# A Nanobody Against the Heat Shock Protein HspQ

The target is the heat shock protein HspQ from Nitrobacteraceae, a chain of 110 residues as modelled here.

Target sequence: MSKTSFAKFGIGQVIRHRVYEFRGVVFDVDPEFADCSGTHDAILVELRSRRDQPFYYLFAENDQNPYIAYVSEQNLMPDPTDEPVSHPQLDHLFARDENGGYRWRNVMIN

The binder is a nanobody, the single variable domain of a heavy-chain-only antibody. It has 113 residues, and three loops (CDR1, CDR2 and CDR3) supply most of its contacts.

Starting binder sequence: QVQLVESGGGLVQPGRSLRLSCAASGYTGSIALAAWYRQAPGKQRELVASITRSGIIVYADSVKGRFTISRDNGKNTVYLQMNSLKPEDTAVYYCNVNGDSYWGQGTQVTVSS

This is the structural model for those sequences.
Amino acid sequence: MSKTSFAKFGIGQVIRHRVYEFRGVVFDVDPEFADCSGTHDAILVELRSRRDQPFYYLFAENDQNPYIAYVSEQNLMPDPTDEPVSHPQLDHLFARDENGGYRWRNVMIN
Amino acid sequence: QVQLVESGGGLVQPGRSLRLSCAASGYTGSIALAAWYRQAPGKQRELVASITRSGIIVYADSVKGRFTISRDNGKNTVYLQMNSLKPEDTAVYYCNVNGDSYWGQGTQVTVSS
Repeated sequence: MSKTSFAKFGIGQVIRHRVYEFRGVVFDVDPEFADCSGTHDAILVELRSRRDQPFYYLFAENDQNPYIAYVSEQNLMPDPTDEPVSHPQLDHLFARDENGGYRWRNVMIN
Repeated sequence: QVQLVESGGGLVQPGRSLRLSCAASGYTGSIALAAWYRQAPGKQRELVASITRSGIIVYADSVKGRFTISRDNGKNTVYLQMNSLKPEDTAVYYCNVNGDSYWGQGTQVTVSS
């Protein structure tokens, strides 16, 4: 069930982790922490965050092993650069728009 | 270790249906992103459909309205229902989860009179 979210970041937005400084593209969001720890499907990148805030799934850059990150809103900031994000899934699922963000190709909501 | 096993392919006549399954083992949590790709002889592997945990679905234009991607909540299993199959859908179909670089053997779909 999706509630009106006060999420700061939207699908397709390029963001940067405040501490580890990796970049990523948002592709999904939980309005608050989803208790799904210790999995191979998304890497929780947590720095003692409150659970009652949005948590984001990111296509995260990594030259050696691109991955999916799960990060709290408090640990993210907008990426100020105008550089494309390098992640295999972006080429398949998203198109880059004129504003430096990304948009799902042919999106269909449920 | 993570393992992906595709099944459900076969030889069918145009206009028929097939249902592909992808069993993902080695995952202990939910799948954040699942996708089906296909590769015909002499062509590059192309996206067919994807689905996120929250239910955002993307389809290739060539299959929109004919194929339906879905996932089983309580299982790490992803499905592709393929209706109104055409000869152009002939390919090996692969599933992928979370953008993993691992690819299984795939399952052959052949649509021929």

Both chains are numbered sequentially from their first residue, so the nanobody positions do not follow an antibody numbering scheme. Every structure and every verdict below comes from a prediction model's reading of the interface; none was measured in a laboratory.

In the starting design, CDR2 makes the most contacts. Its Thr52 and Ser54 hydrogen-bond to the target's Asp28, Arg53 forms a salt bridge with the target's Asp30, and Ile56 and Val58 lie against the target's Trp104. Ile57 pairs backbone to backbone with the target's Met108. From CDR1, Tyr27 meets the target's His40 and Asp41, Ala32 meets Tyr57, and Leu33 sits on Phe27 and Phe59. CDR3 contributes Asn98, which rests on the target's Asp41 and Ile68. Framework residues join in at the edges, among them Leu47, which touches the target's Leu93.

Each design below changes the parent, meaning the best design so far. A mutation is carried forward only if its design becomes the new parent.

Design 1. The mutation is threonine 52 to proline, in CDR2. In the parent, Thr52 hydrogen-bonds to the target's Asp28 and also packs against that residue and Trp104. Introducing proline here is predicted to lower binding to the target, so the parent is kept. The model finds no reliable placement for Pro52. A likely reason is that proline has no side-chain hydroxyl with which to keep the hydrogen bond to Asp28.

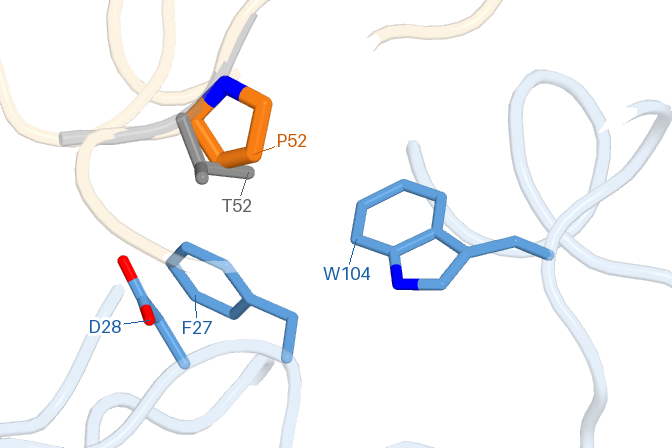
Threonine 52 to proline, laid onto the parent's pose, with the old side chain in gray, the new one in orange and the target's Phe27, Asp28 and Trp104 in blue. In every panel, a dashed line is a polar contact in that particular model; the description keeps to bonds found in a majority of the models.

Design 2. The mutation is serine 54 to valine, also in CDR2. Ser54 hydrogen-bonds to the target's Asp28 twice over, through its backbone and through its side chain. The valine 54 variant is predicted to bind the target worse, and the parent stands. No dependable position emerges for Val54. Valine is close to serine in size but nonpolar, so the loss of the side-chain hydrogen bond to a charged aspartate probably matters.

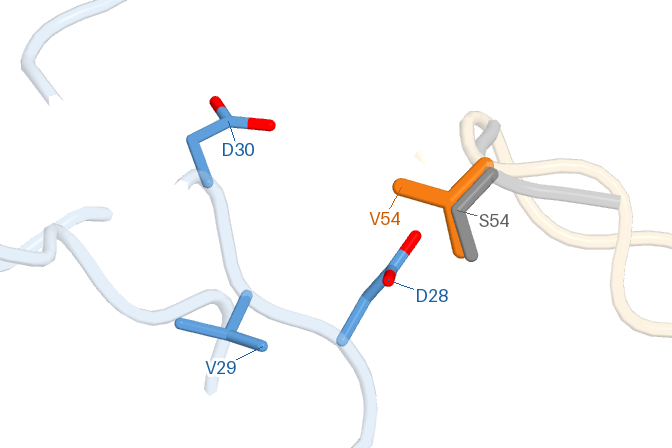
Serine 54 to valine, laid onto the parent's pose, beside the target's Asp28, Val29 and Asp30.

Design 3. The mutation is leucine 33 to serine, in CDR1. Leu33 packs on two aromatic residues of the target, Phe27 and Phe59. With serine 33, predicted binding deteriorates versus the parent, which remains in place. The model does not settle on a pose for the new residue. Serine is smaller and polar, and it presumably offers too little nonpolar surface to two phenylalanines.

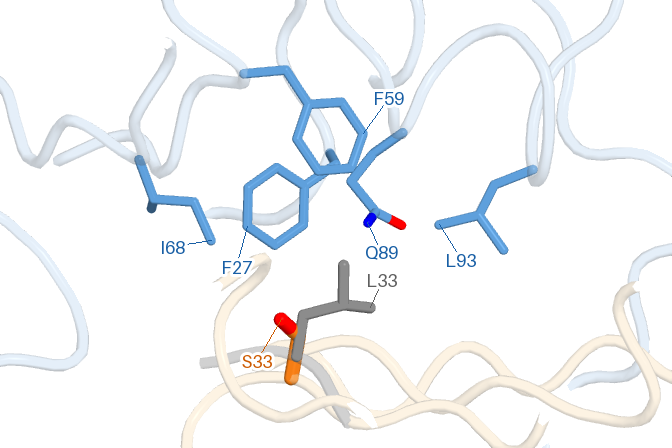
Leucine 33 to serine, laid onto the parent's pose, near the target's Phe27, Phe59, Ile68, Gln89 and Leu93.

Design 4. Two mutations come together: alanine 32 to phenylalanine in CDR1 and isoleucine 56 to arginine in CDR2. Ala32 touches the target's Tyr57, and Ile56 lies on Trp104. The target is predicted to associate with this double variant about as readily as with the parent, and neither mutation is carried forward. Phe32 reaches Phe27, Ile43, Tyr57 and Ile68 of the target, while Arg56 touches Ile11 and Trp104. The whole pose shifts, so these added contacts may be offset elsewhere, and the pair does not show what either mutation does alone.

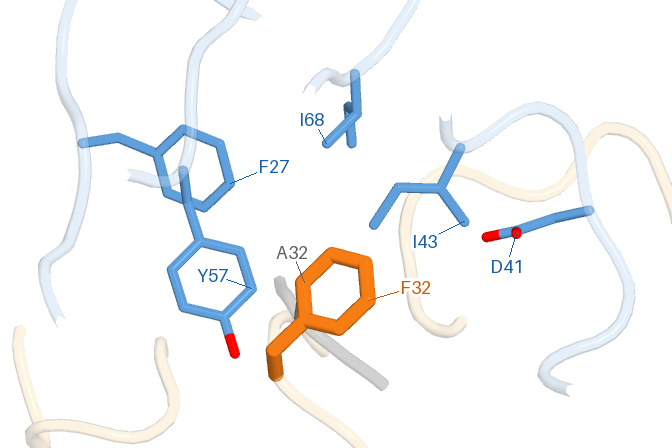
Alanine 32 to phenylalanine, with the target's Phe27, Asp41, Ile43, Tyr57 and Ile68.

Design 5. The mutation is tyrosine 27 to tryptophan, in CDR1. Tyr27 packs on the target's His40 and Asp41. Introducing tryptophan is predicted to lower binding to the target, and the parent is unchanged. Trp27 has no trustworthy placement. Both residues are aromatic, so aromaticity alone does not satisfy this position; tryptophan's greater bulk may be the difficulty, though the contacts do not settle the point.

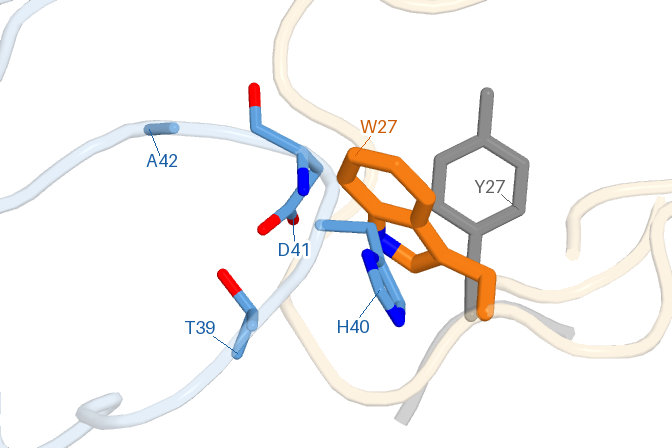
Tyrosine 27 to tryptophan, laid onto the parent's pose, near the target's Thr39, His40, Asp41 and Ala42.

Design 6. The mutation is glycine 26 to asparagine, at the start of CDR1. Gly26 makes no steady contact with the target. The asparagine 26 variant is predicted to bind the target about as well as the parent, which is retained. Asn26 makes no steady contact either, which fits a position lying outside the modelled interface.

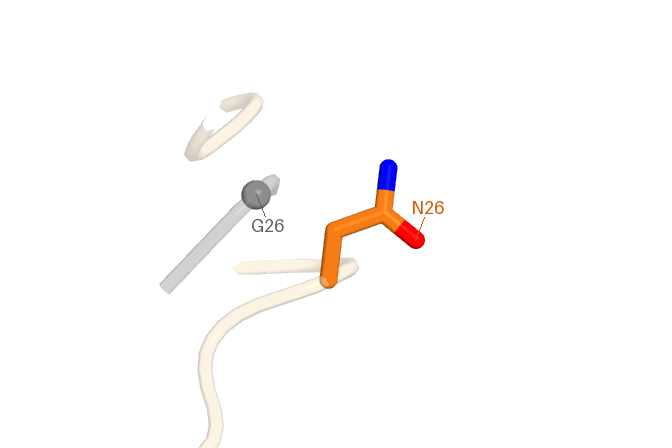
Glycine 26 to asparagine, with no target residue close enough to be drawn.

Design 7. The mutation is leucine 33 to phenylalanine, at the CDR1 position already tested with serine. Leu33 packs on the target's Phe27 and Phe59. With phenylalanine 33, predicted binding improves over the parent, and this design becomes the new parent. Phe33 keeps both contacts and adds Ile68, Gln89 and Leu93 of the target, as the pose shifts. A larger, aromatic side chain probably covers more of this mostly nonpolar patch.

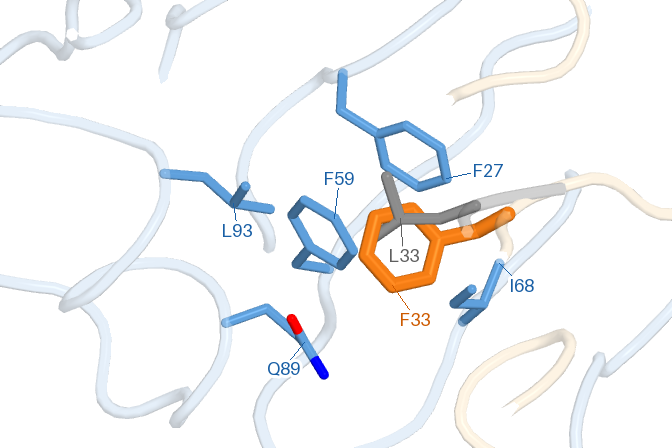
Leucine 33 to phenylalanine, with the target's Phe27, Phe59, Ile68, Gln89 and Leu93.

Design 8. Four mutations come together: threonine 52 to lysine, valine 58 to lysine and tyrosine 59 to leucine in CDR2, and glycine 99 to serine in CDR3. In the current parent, Thr52 packs on the target's Phe27 and Trp104, Val58 on Leu93 and Trp104, and Tyr59 on Met108; Gly99 only grazes Ile68. The target is predicted to associate far less readily with this variant, so all four are dropped. None of the new residues is placed with confidence. Two added positive charges beside nonpolar target residues are a plausible cause, but the four effects cannot be separated.

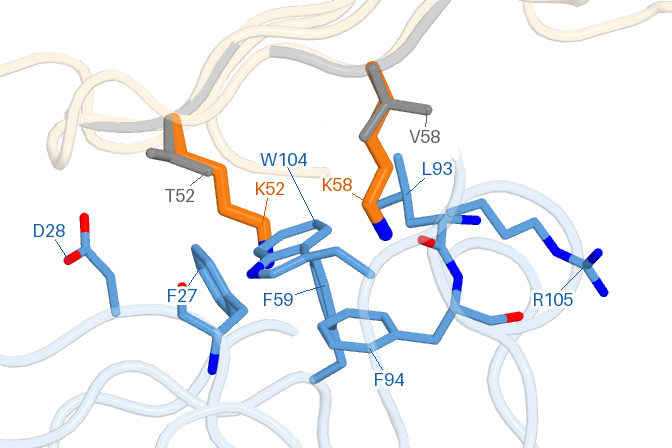
Threonine 52 to lysine and valine 58 to lysine, laid onto the parent's pose, near the target's Phe27, Asp28, Phe59, Leu93, Phe94, Trp104 and Arg105.

Design 9. Two mutations come together: valine 58 to asparagine in CDR2 and asparagine 98 to glycine in CDR3. Val58 packs on the target's Leu93 and Trp104, and Asn98 on Ile43. Introducing the pair is predicted to raise binding to the target, and both are carried into the new parent. Asn58 stays on Trp104 and reaches Asn106. Gly98 makes a backbone hydrogen bond to Asp41, as do the binder's Ala32 and Phe33, and Tyr27 now packs on Asp41 too. The hydrogen bond from the binder's Asp61 to Asn106 is lost. The new bonds to Asp41 may explain the gain, but how the two mutations share it is unknown.

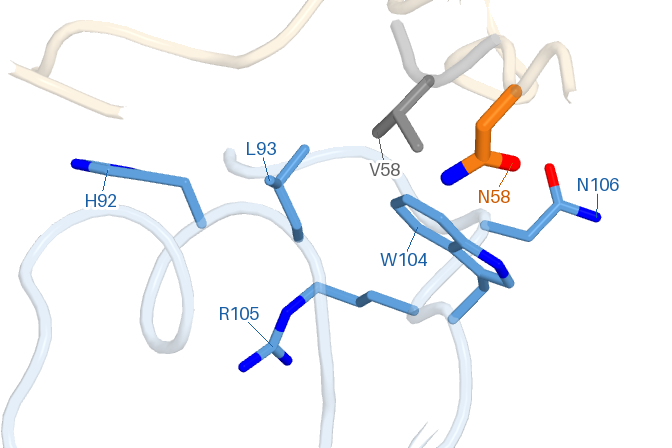
Valine 58 to asparagine, with the target's His92, Leu93, Trp104, Arg105 and Asn106.

Design 10. The mutation is aspartate 100 to tryptophan, in CDR3. Asp100 touches only Pro88 of the target. The tryptophan 100 variant is predicted to bind the target better, and it becomes the new parent. Trp100 packs on Pro88, Gln89 and His92, while the backbone hydrogen bond of the neighboring Gly99 moves from the target's Gln89 to His87. The large aromatic side chain likely helps by covering more surface than the small, charged aspartate.

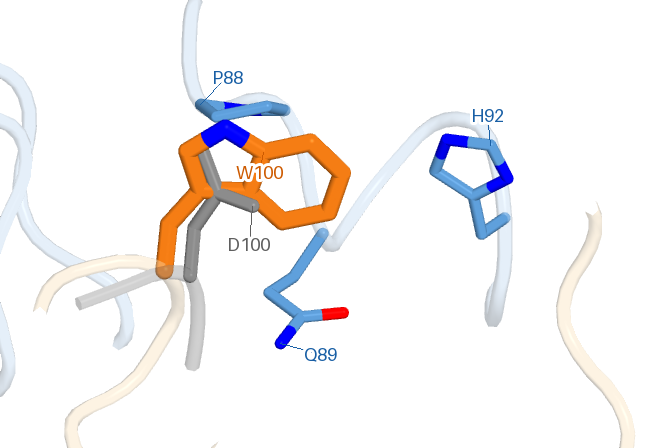
Aspartate 100 to tryptophan, with the target's Pro88, Gln89 and His92.

Design 11. Four mutations come together: glycine 29 to alanine in CDR1, arginine 53 to lysine and isoleucine 56 to arginine in CDR2, and serine 101 to glutamine in CDR3. Arg53 holds the salt bridge with the target's Asp30 and hydrogen-bonds to Asp28 and Tyr57, and Ile56 packs on Trp104. Gly29 and Ser101 make only faint contacts. With all four in place, predicted binding improves over the parent, and the set is carried forward. Lys53 keeps every contact of Arg53 and also packs on Tyr57, as expected if the positive charge is what counts. Arg56 moves to Ile109, and Asn58 regains Leu93. Ala29 and Gln101 still make only marginal contacts. The gain belongs to the set, not to any one member.

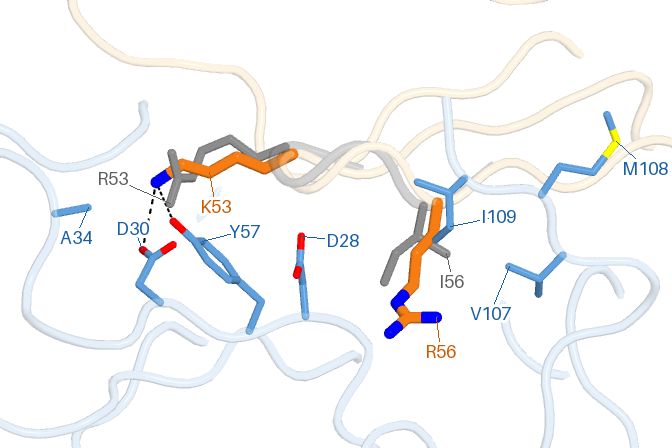
Arginine 53 to lysine and isoleucine 56 to arginine, with the target's Asp28, Asp30, Ala34, Tyr57, Val107, Met108 and Ile109.

Design 12. Four CDR2 mutations come together: isoleucine 51 to asparagine, threonine 52 to serine, glycine 55 to leucine and arginine 56 to lysine. Ile51 barely meets the target's Asn110, Thr52 packs on Phe27 and Trp104 and hydrogen-bonds to Asp28, Gly55 pairs backbone to backbone with Asn110, and Arg56 packs on Ile109. The target is predicted to associate less readily with this variant, and the parent is kept. Ser52 retains the Asp28 hydrogen bond but not the contact with Trp104, Leu55 loses the backbone pairing, Asn51 makes no steady contact, and Lys56 turns to Trp104. Asn58 also loses Leu93. The lost backbone pairing may contribute, though no single mutation can be blamed.

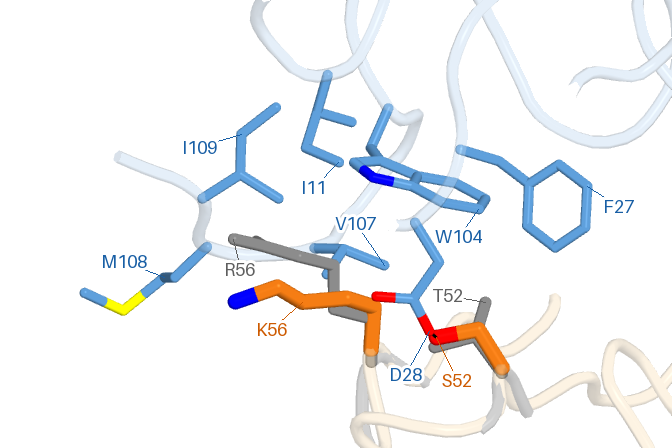
Threonine 52 to serine and arginine 56 to lysine, with the target's Ile11, Phe27, Asp28, Trp104, Val107, Met108 and Ile109.

Design 13. The mutation is asparagine 96 to methionine, in CDR3. Asn96 hydrogen-bonds to the target's Gln89. Introducing methionine is predicted to lower binding to the target, and the parent remains. Met96 has only a slight contact with Gln89. A nonpolar side chain cannot replace the amide's hydrogen bond, which is the probable reason.

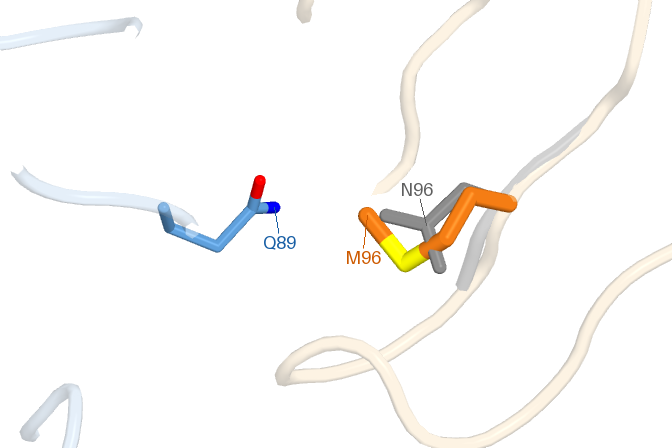
Asparagine 96 to methionine, with the target's Gln89.

Design 14. Four mutations come together: serine 50 to arginine and asparagine 58 to threonine in CDR2, and valine 97 to alanine and glycine 99 to alanine in CDR3. Ser50 grazes the target's Leu93 and Trp104, Asn58 packs on the same two residues, Val97 packs on Asp41, and Gly99 makes its backbone hydrogen bond to His87. This variant is predicted to bind the target far worse, and none of the four is kept. The model places none of the new residues reliably. The bulky, charged arginine beside Leu93 and Trp104 is one suspect among four.

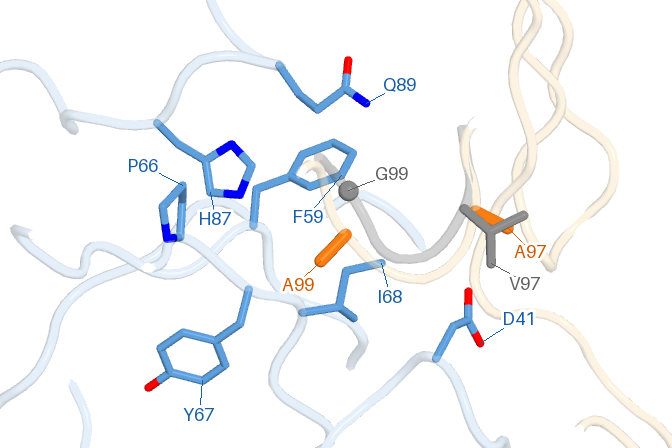
Glycine 99 to alanine and valine 97 to alanine, laid onto the parent's pose, near the target's Asp41, Phe59, Pro66, Tyr67, Ile68, His87 and Gln89.

Design 15. Two mutations come together: alanine 34 to serine in CDR1 and tyrosine 59 to phenylalanine in CDR2. Ala34 has no steady contact with the target, and Tyr59 packs on Met108. With both in place, predicted binding holds steady versus the parent, which is not replaced. Ser34 still touches nothing steadily, and Phe59 still packs on Met108, although the neighboring Ile57 loses its packing there. Both changes are small, which suits the even result.

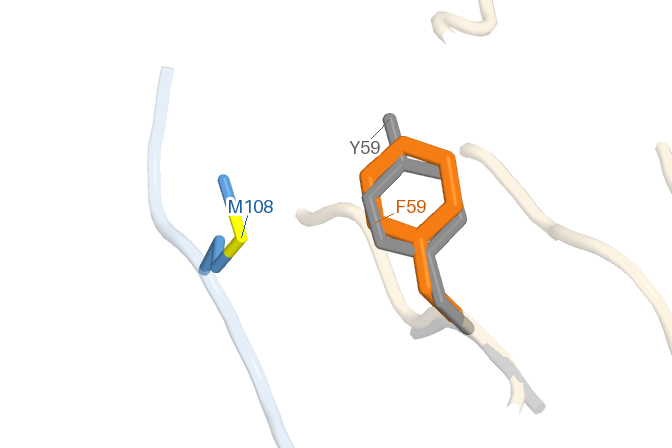
Tyrosine 59 to phenylalanine, in the variant that also carries serine 34, with the target's Met108.

Design 16. The mutation is tryptophan 100 to asparagine, in CDR3. Trp100 packs on the target's Pro88, Gln89 and His92. The target is predicted to associate less readily with the asparagine 100 variant, and tryptophan stays in the parent. Asn100 touches only Pro88, and the backbone hydrogen bond of Gly99 returns from His87 to Gln89. Thr52 loses Trp104 and Ile57 loses Met108. The smaller, polar side chain probably leaves too much of the target's surface uncovered.

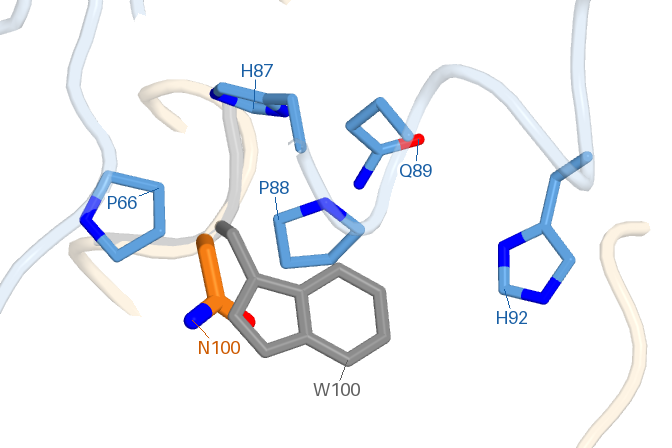
Tryptophan 100 to asparagine, with the target's Pro66, His87, Pro88, Gln89 and His92.

Design 17. The mutation is tyrosine 59 to phenylalanine, now on its own. Tyr59 packs on the target's Met108. Introducing phenylalanine is predicted to leave binding to the target intact, and the parent is unchanged. Phe59 makes the same contact. The tyrosine hydroxyl therefore seems dispensable, while the aromatic ring suffices for Met108.

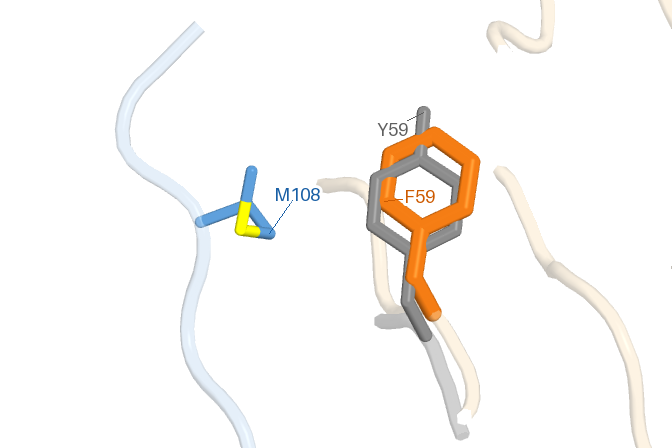
Tyrosine 59 to phenylalanine as a single mutation, with the target's Met108.

Design 18. Two CDR3 mutations come together: glycine 98 to asparagine and tryptophan 100 to aspartate. Gly98 makes a backbone hydrogen bond to the target's Asp41, and Trp100 packs on Pro88, Gln89 and His92. The double variant is predicted to bind the target far worse, and the parent stands. Asn98 packs on Ile68 instead, and Asp100 has no steady contact. The backbone hydrogen bonds of Ala32 and Phe33 to Asp41 vanish too, as does Ile57's packing on Met108, while Arg56 gains Ile11. Losing tryptophan 100 probably accounts for part of the drop, since asparagine there is also unfavorable; the share due to position 98 is not isolated.

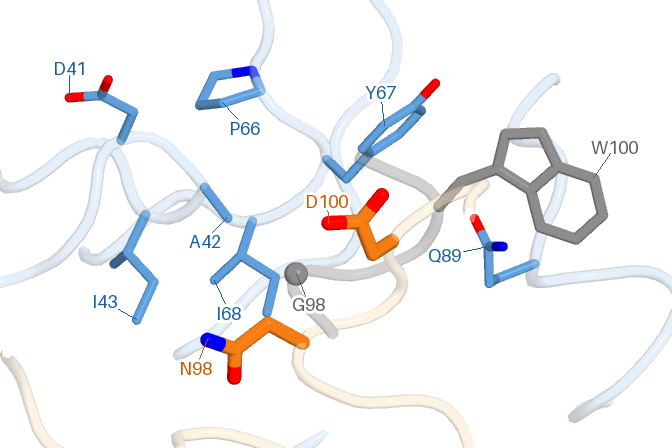
Glycine 98 to asparagine and tryptophan 100 to aspartate, with the target's Asp41, Ala42, Ile43, Pro66, Tyr67, Ile68 and Gln89.

Design 19. Two mutations come together: lysine 53 to tyrosine in CDR2 and glycine 99 to tyrosine in CDR3. Lys53 forms the salt bridge with the target's Asp30 and contacts Asp28 and Tyr57, and Gly99 makes a backbone hydrogen bond to His87. With both tyrosines, predicted binding deteriorates sharply versus the parent, and neither is adopted. No confident position is found for either residue. Tyrosine carries no positive charge to answer Asp30, a likely part of the problem, but the large side chain at position 99 may matter as well.

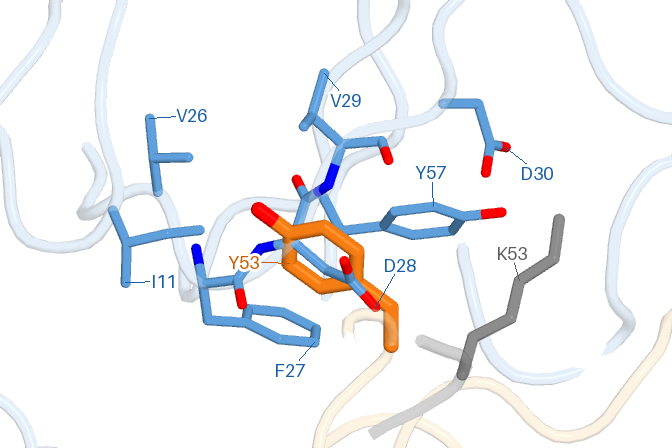
Lysine 53 to tyrosine, laid onto the parent's pose, near the target's Ile11, Val26, Phe27, Asp28, Val29, Asp30 and Tyr57.

The overall best is therefore design 11. It differs from the starting binder at eight positions: Ala29, Phe33, Lys53, Arg56, Asn58, Gly98, Trp100 and Gln101. It is predicted to bind far better than the start, and its modelled interface is confident.

Final binder sequence: QVQLVESGGGLVQPGRSLRLSCAASGYTASIAFAAWYRQAPGKQRELVASITKSGRINYADSVKGRFTISRDNGKNTVYLQMNSLKPEDTAVYYCNVGGWQYWGQGTQVTVSS

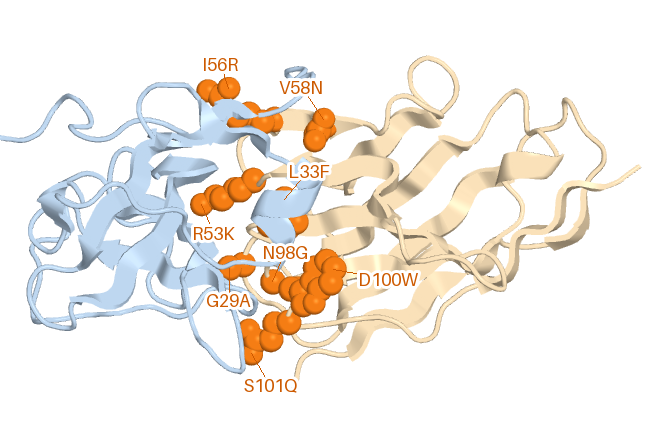
The whole final complex, with the target in pale blue, the binder in pale orange and the side chains that differ from the start shown as orange spheres.

What does this target want from a binder? The predictions favor a nonpolar, preferably aromatic side chain at position 33, facing the target's Phe27 and Phe59: phenylalanine ranks above leucine, and serine falls below it. They favor tryptophan at position 100, over Pro88, Gln89 and His92, where asparagine alone is worse and aspartate is worse in both comparisons. At position 59, tyrosine and phenylalanine serve equally well against Met108.

Facing the acidic residues Asp28 and Asp30, the predictions favor small hydroxyl side chains at positions 52 and 54 and a positive charge at 53. Proline at 52 and valine at 54 each cost binding alone; the evidence against tyrosine at 53 comes from a pair. Asparagine at 96 is worth keeping for its hydrogen bond to Gln89, and tyrosine at 27 is preferred to tryptophan.

Other lessons are less certain. Asparagine at 58 and glycine at 98 arrived together, so their separate worth is unknown. Glycine at 99 looks worth keeping, but serine, alanine and tyrosine were tried there only alongside other changes. Arginine at 56 was neutral in one combination and part of a gain in another. Position 26, away from the interface, seems free to vary.

The main things to avoid are polar replacements where the binder covers the target's nonpolar surface, nonpolar replacements where it hydrogen-bonds to Asp28 or Gln89, and, more tentatively, added positive charge beside Leu93 and Trp104.